Designing a nanobody against an anti-sigma factor antagonist

The target is an anti-sigma factor antagonist from Actinomycetota.

Target sequence: MTLELKEAEYNSCLVISIFGEVDMGSSPQLRTKIIRSVNEGHVNLILDLTSVDFLDSAGLGTIIGALRRVRSQNGDLLLVCPEERIQSIFMLCDLDKVFKFYLTSNEAVDAYKGINSL

Starting nanobody, numbered sequentially rather than by an antibody scheme: QVQLVESGGGLVQAGGSLRLSCAASGSISNILLKGWYRQAPGKERELVAAINIDGIIAYADSVKGRFTISRDNAKNTVYLQMNSLKPEDTAVYYCNFRTPTRSGGFYWSERYWGKGTPVTVSS

Predicted complex (target, then binder):
């Protein structure tokens, strides 16, 4: 299949690393992983898009739905998105102000540590 | 200091056409998106059309099939061909360029805006 997901758990957050294409065919797998993670109590998420090759409107919709889901649980969702091509897809849909973006997962994890250390 | 300058607006009868142009007065590196927004009196500024670095285009549903965005990357210029104009297209049209940058705790985009060009479509 065109999508692989890996996770890394930290005290402050969960990183879901996404590999491949996020589209109509693959986005249900991502949605299911996010729903399960939130049900397990992970409400501070990082989606790492570093290895995403393709992202369409269905994929964007899944990521927006994830943000809404964690925010309903008083959590947040941060994006790791170093690739300018993928960044520009978010800009096309005027989503570049909706999400918080980071270059690396370490920077995104640190953002949650700063919040939790207050 | 870089400025975005729009041109091509004006008064036109319904069913007519206008071509908007926008150019940067200086050098802007690493532009990820070029676009057009519009704002009618009493309404929020809304996306009309945008084109990204890969040439992928998004249009607002209300303008699909009537408006065409194009660009000249060598000149950092973006155009909007507006055909079959309707009175509801009356607005101030703004050019927008977006570049990656860091701002506070966020890393994503700096937005450059033109001053706007008014378009009035009479019935």
């Amino acid at each position: 299949m065109t999508l692989e997901l890996k996770e890394a758990e930290y005290n402050s957050c969960l990183v879901i690393s996404i590999f491949g294409e996020v589209d109509m065919g693959s986005s249900p797998q991502l949605r299911t992983k996010i729903i399960r993670s939130v049900n397990e109590g992970h409400v501070n998420l990082i989606l790492d898009l570093t290895s995403v090759d393709f992202l369409d409107s269905a994929g964007l919709g899944t990521i927006i739905g994830a943000l809404r889901r964690v925010r309903s649980q008083n959590g947040d969702l941060l994006l790791v998105c170093p690739e300018e091509r993928i960044q520009s897809i978010f800009m096309l849909c005027d989503l570049d102000k909706v999400f918080k973006f980071y270059l690396t997962s370490n920077e995104a994890v640190d953002a949650y540590k700063g919040i939790n250390s207050l | 200091q870089v400025q975005l300058v729009e041109s091509g607006g004006g008064l036109v009868q319904a069913g007519g056409s206008l071509r908007l142009s926008c150019a940067a007065s200086g050098s802007i590196s690493n532009i990820l998106l070029k676009g057009w927004y519009r704002q009618a009196p009493g309404k929020e500024r809304e996306l009309v059309a945008a084109i990204n670095i890969d040439g992928i285009i998004a249009y607002a549903d209300s303008v699909k099939g009537r408006f065409t965005i194009s660009r000249d990357n060598a000149k950092n210029t973006v155009y909007l061909q507006m055909n079959s104009l309707k009175p509801e297209d009356t607005a101030v049209y703004y050019c927008n360029f977006r570049t990656p940058t860091r701002s506070g705790g966020f890393y994503w985009s700096e937005r450059y805006w033109g001053k706007g060009t008014p378009v009035t479509v009479s019935s």

Every structure and outcome here is a computed prediction, untested by experiment.

Does a mutant with D to N at position 54 and R to Q at position 98 lose affinity for the target? Result: yes, a large loss is predicted. In the starting design, our first incumbent, the binder's D54 in CDR2 rests against the target's R85. Its R98 in CDR3 forms salt bridges with the target's D94 and D96 and hydrogen bonds to the backbone of M91. The mutant cannot be placed reliably on the target. Both substitutions remove a charge facing an opposite one, so either could be responsible.

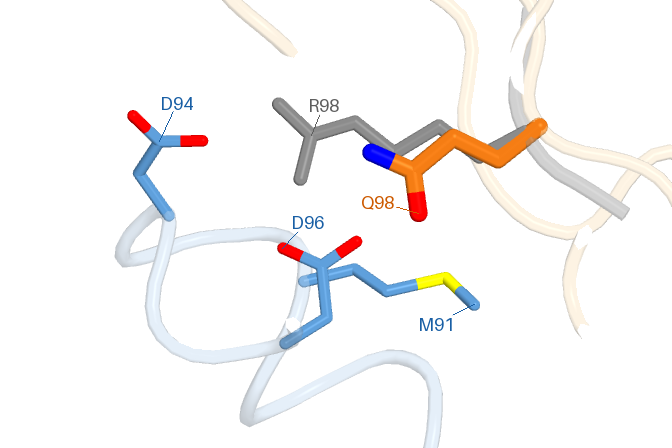
R to Q at position 98 near target M91, D94 and D96, with the mutant overlaid on the earlier pose (old side chain gray, new orange, target blue). Throughout, dashed lines are the polar contacts of just the one model drawn; a bond that most other predictions lack is treated as absent in the text.

How does G to R at position 105 change affinity? Result: it probably lowers it. This CDR3 glycine only grazes the target's Y102. Arginine gains a hydrogen bond to the target's D110 backbone, but the binder's R98 stops packing against D96 and its F106 leaves K100. Those losses may outweigh the new bond in this design.

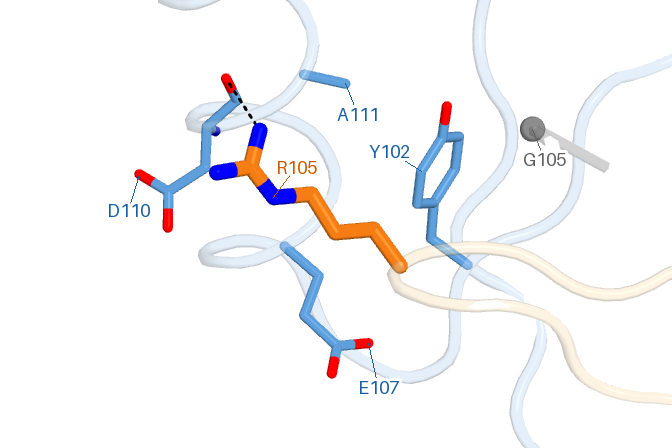
G to R at position 105 near target Y102, E107, D110 and A111, with the old binder overlaid on the new pose.

Does I to A at position 53 hurt or help binding? Result: it hurts badly, by prediction. The binder's I53 in CDR2 lies against E84 and R85 on a target helix, and with alanine no dependable complex emerges. Trimming the side chain may cost surface contact or alter the loop, but without a pose we cannot tell which.

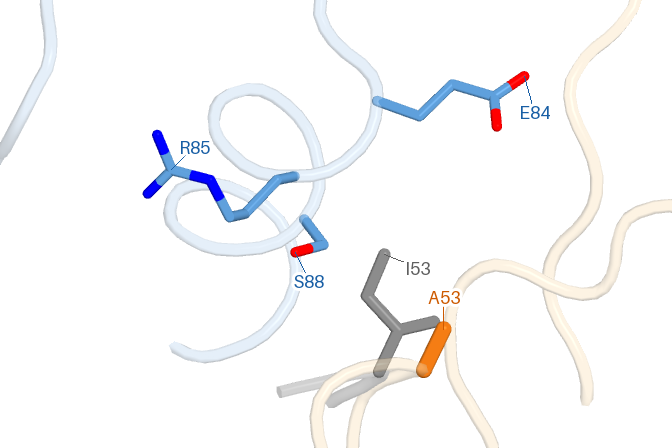
I to A at position 53, with target E84, R85 and S88.

True or false: L to N at position 32, together with W to I at position 108, strengthens binding? Result: false; predicted binding gets much weaker. The binder's L32 in CDR1 nestles against the target's E84, Q87 and M91, while W108 in CDR3 only brushes Q87. The mutant finds no convincing pose. A polar amide is a poor substitute for leucine beside methionine, which makes position 32 the likelier cause, though the pair does not prove it.

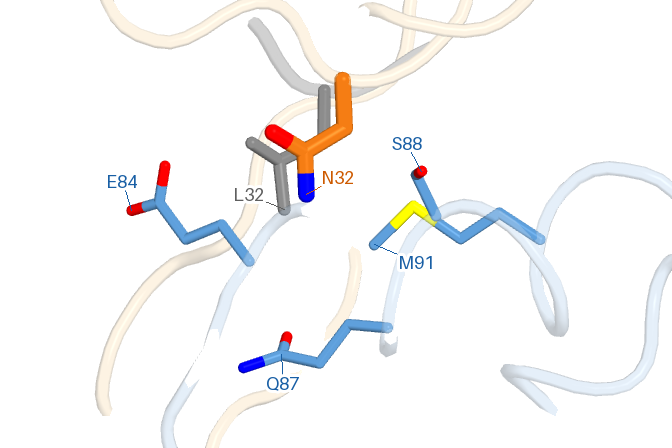
L to N at position 32, with target E84, Q87, S88 and M91.

Does I to V at position 51 sacrifice binding strength? Result: no, predicted strength is about preserved. Both side chains make only glancing contact with the target's L92, so shortening this CDR2 residue changes little at the interface. A tie does not unseat the incumbent.

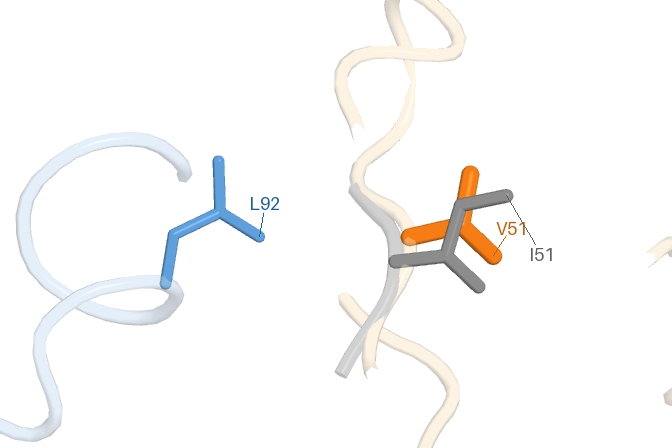
I to V at position 51, with target L92.

Does D to N at position 54, on its own, lose affinity? Result: yes, and the predicted loss is large. The binder's aspartate sits against the target's R85, whereas the asparagine mutant has no trustworthy placement. The two side chains are nearly the same size, so the negative charge is probably what matters. This substitution could account for the first mutant's loss, leaving the effect of glutamine at position 98 unknown.

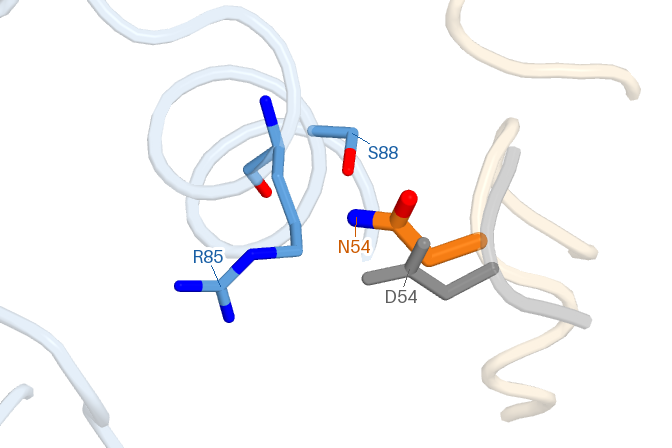
D to N at position 54 near target R85 and S88, with the mutant overlaid on the earlier pose.

How does A to F at position 50 change affinity? Result: it probably lowers it sharply. The binder's A50 in CDR2 just reaches the target's L92. Phenylalanine suits leucine chemically, yet the model cannot settle on a complex. There is presumably no room for a ring here.

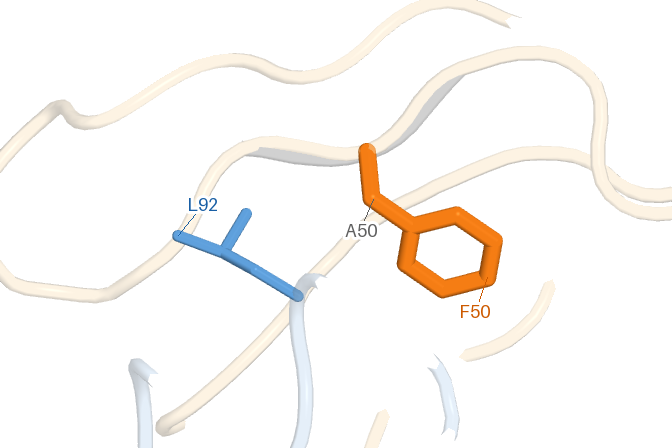
A to F at position 50, with target L92.

Does L to V at position 33, with F to R at position 106, hurt or help? Result: it helps, the model predicts. In CDR1, L33 contacts the target's M91 and L92; valine keeps both and adds S88. In CDR3, F106 contacts the target's K100; arginine keeps that and adds Y102, although the binder's R98 again stops packing against D96. Valine may sit more snugly on the helix, and arginine can lie along an aromatic ring, but we cannot divide the credit. Both substitutions enter the new incumbent.

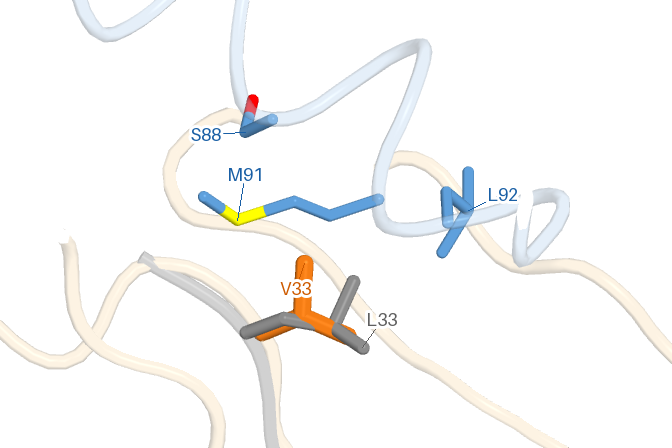
L to V at position 33, with target S88, M91 and L92.

True or false: S to T at position 109 strengthens binding? Result: false; predicted binding is essentially unchanged. Like the serine in CDR3, threonine touches the target's M91 and D96 and hydrogen bonds to D96. The hydroxyl survives and the extra methyl appears to be tolerated. The incumbent keeps serine.

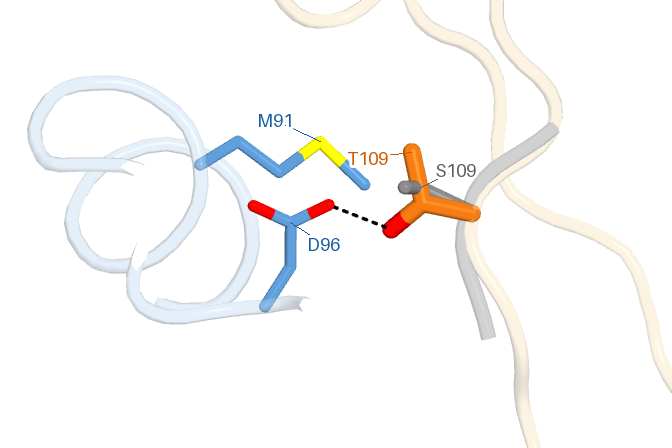
S to T at position 109, with target M91 and D96.

Does S to R at position 109 sacrifice binding strength? Result: yes, predicted strength falls. Arginine gains a salt bridge and a backbone hydrogen bond with the target's D96 and reaches K97, but gives up M91. Elsewhere the binder's V33 loses L92, and its Y107 loses hydrogen bonds to Q87 and the C81 backbone. The long side chain seems to buy its salt bridge by disturbing the wider fit.

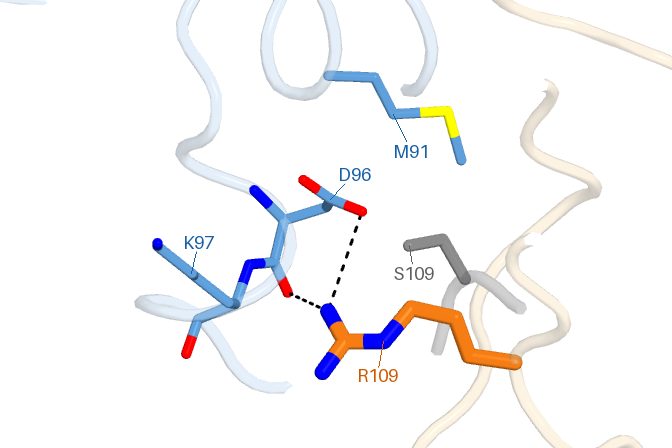
S to R at position 109, with target M91, D96 and K97.

Does a mutant with I to Q at position 53 and G to I at position 105 lose affinity? Result: no, predicted affinity is roughly preserved, and the incumbent stays. Glutamine drops the isoleucine's contact with the target's R85, while position 105 remains at the fringe near Y102 and E107. The binder's A50 gains packing on L92, as N52 loses it on S88 and R102 on L103. Contact from position 53 thus looks dispensable in this setting, so it does not fully explain the earlier alanine result.

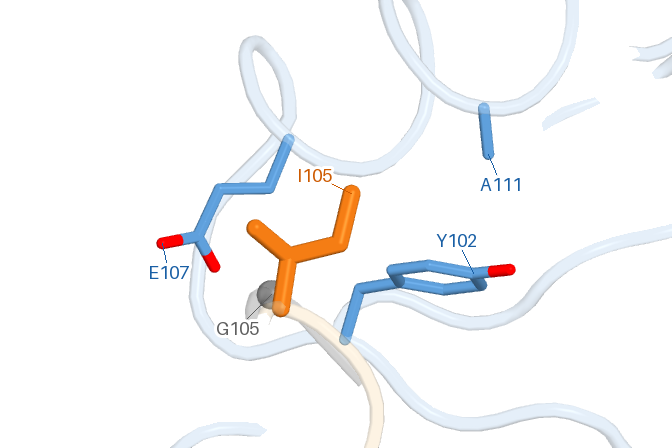
G to I at position 105, with target Y102, E107 and A111.

How does V to S at position 33, with S to H at position 109, change affinity? Result: it probably lowers it greatly. Serine at 33 keeps the target's M91 but loses S88 and L92. Histidine at 109 trades the hydrogen bond to D96 for one to Q87 and reaches F101, while the binder's R98 regains packing on D96. Lost hydrophobic cover at 33 and extra bulk at 109 are both plausible causes.

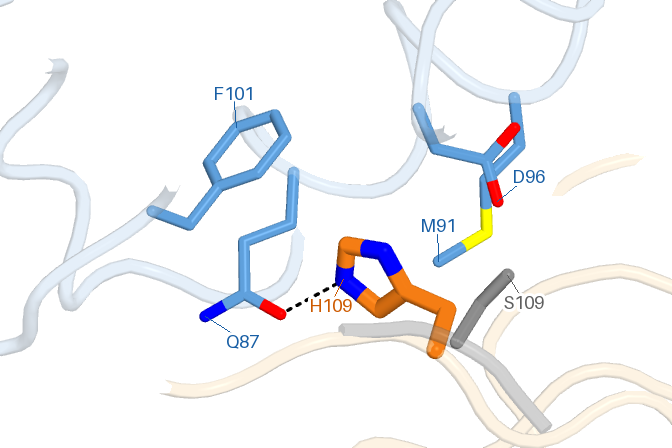
S to H at position 109, with target Q87, M91, D96 and F101.

Does V to A at position 33, with R to Y at position 106, hurt or help? Result: it is predicted to hurt. Alanine, like serine, retains only the target's M91, and tyrosine holds Y102 but lets go of K100. The binder's A50 moves against L92, apparently without making up the difference. Each substitution shrinks a footprint, so neither can take the blame alone.

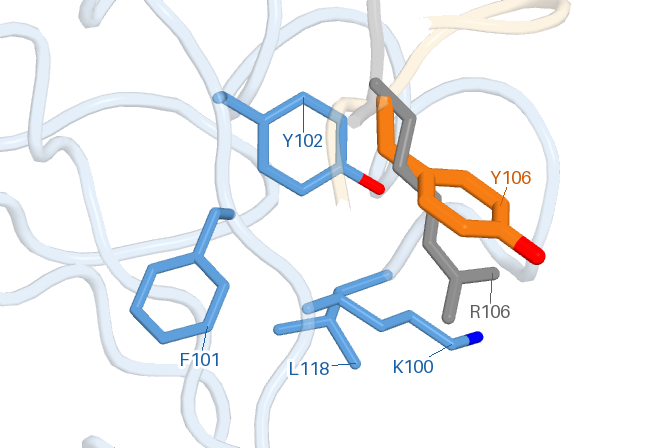
R to Y at position 106, with target K100, F101, Y102 and L118.

True or false: S to D at position 109 strengthens binding? Result: false; modelled binding gets weaker. Aspartate still touches the target's M91 and D96, but the hydrogen bond to D96 gives way to two negative charges side by side. The binder's V33 also loses L92. Repulsion is the natural inference, and with arginine also faring worse, this position seems to prefer a small hydroxyl to either charge.

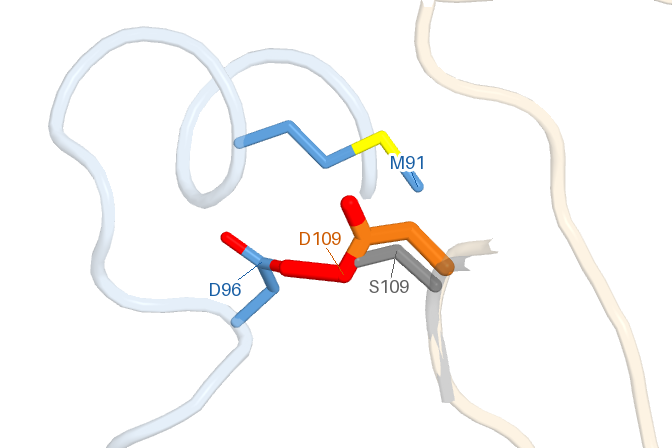
S to D at position 109, with target M91 and D96.

Does R to K at position 98 sacrifice binding strength? Result: no, predicted strength improves. Lysine keeps the packing on the target's M91 and the salt bridge with D94, while giving up arginine's bridge to D96 and its hydrogen bond to the M91 backbone. The contacts do not explain the gain, though a slimmer positive side chain may fit more easily. This mutant becomes the incumbent.

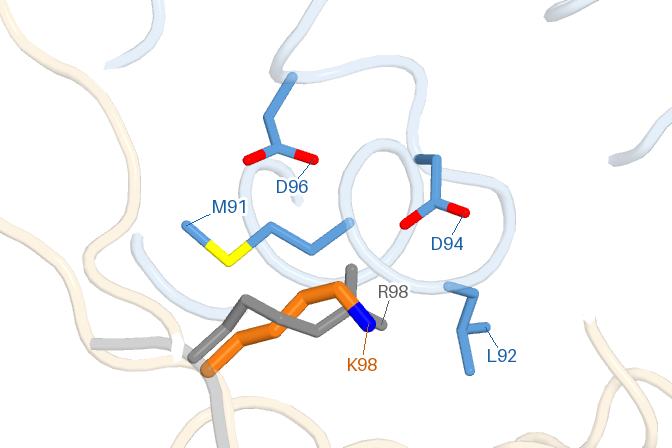
R to K at position 98, with target M91, L92, D94 and D96.

Does a mutant with G to R at position 105 and W to T at position 108 lose affinity? Result: no, predicted affinity stays about level. Arginine lies against the target's Y102 and D110, where glycine only skimmed the surface. The binder's W108 has no lasting contact, and threonine scarcely meets M91. Its A50 also gains packing on L92. These changes bring no net benefit, and neither substitution is kept.

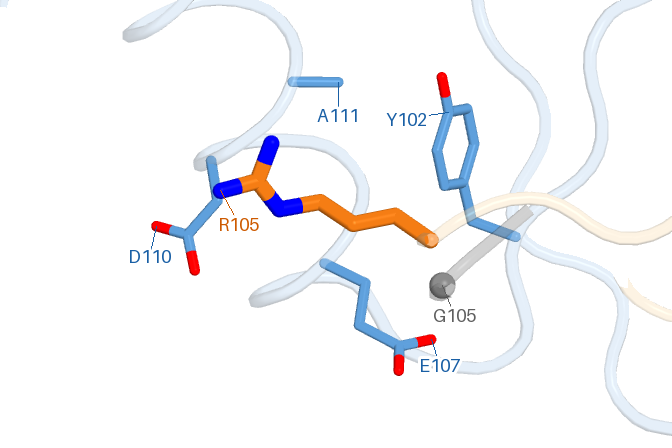
G to R at position 105 in the double mutant, with target Y102, E107, D110 and A111.

How does G to R at position 105 alone change the present incumbent's affinity? Result: it probably leaves it unchanged. Arginine replaces glycine's faint contacts with packing on the target's Y102, E107 and D110 and a hydrogen bond to the D110 backbone, yet earns no place. The same substitution set the starting design back, so its effect appears to depend on the surrounding binder sequence.

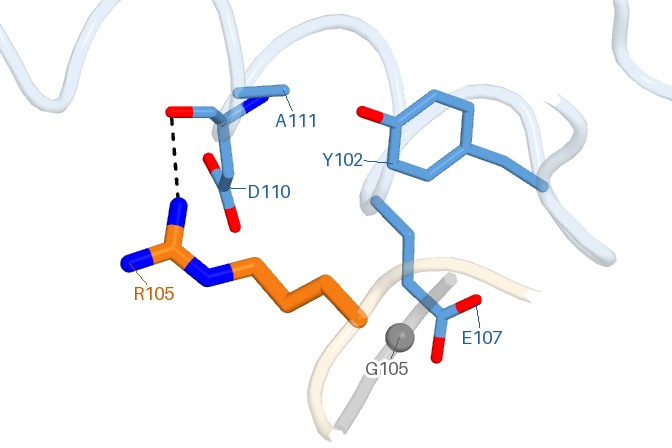
G to R at position 105 alone, with target Y102, E107, D110 and A111.

The best design overall carries L to V at position 33, R to K at position 98 and F to R at position 106. It is predicted to bind far better than the start, with a confidently modelled interface.

Final sequence: QVQLVESGGGLVQAGGSLRLSCAASGSISNILVKGWYRQAPGKERELVAAINIDGIIAYADSVKGRFTISRDNAKNTVYLQMNSLKPEDTAVYYCNFKTPTRSGGRYWSERYWGKGTPVTVSS

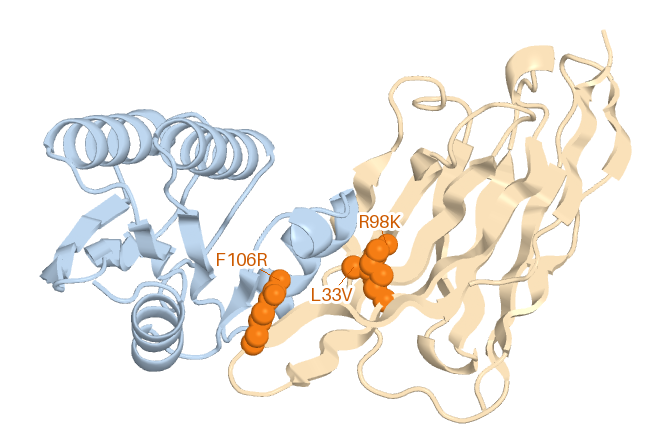
The whole final complex, with the target pale blue, the binder pale orange and the side chains that differ from the start as orange spheres.

What, then, does this target want? On its helix from E84 to L92, the predictions favor hydrophobic cover from the binder's L32, V33 and I56, a hydrogen bond from N52 to S88, and a negative D54 facing R85. At the target's acidic D94 and D96, they favor positive partners in the binder's K98 and R111, with Y37 donating a hydrogen bond to D94 and a small hydroxyl at 109 donating one to D96. Along the target's strand, the binder's Y107 pairs its backbone with F101 and R106 spans K100 and Y102. Positions 37, 52, 56, 107 and 111 were never varied, so their roles rest on modelled contacts alone.

The predictions argue against asparagine at binder position 54, alanine at 53, a bulky ring at 50 and either charge at 109. Less firmly, since these came only in pairs, they discourage a polar residue at 32 and anything smaller than valine at 33. Extra contacts from position 105 bring no predicted gain, so judge a substitution by what it does to the whole interface.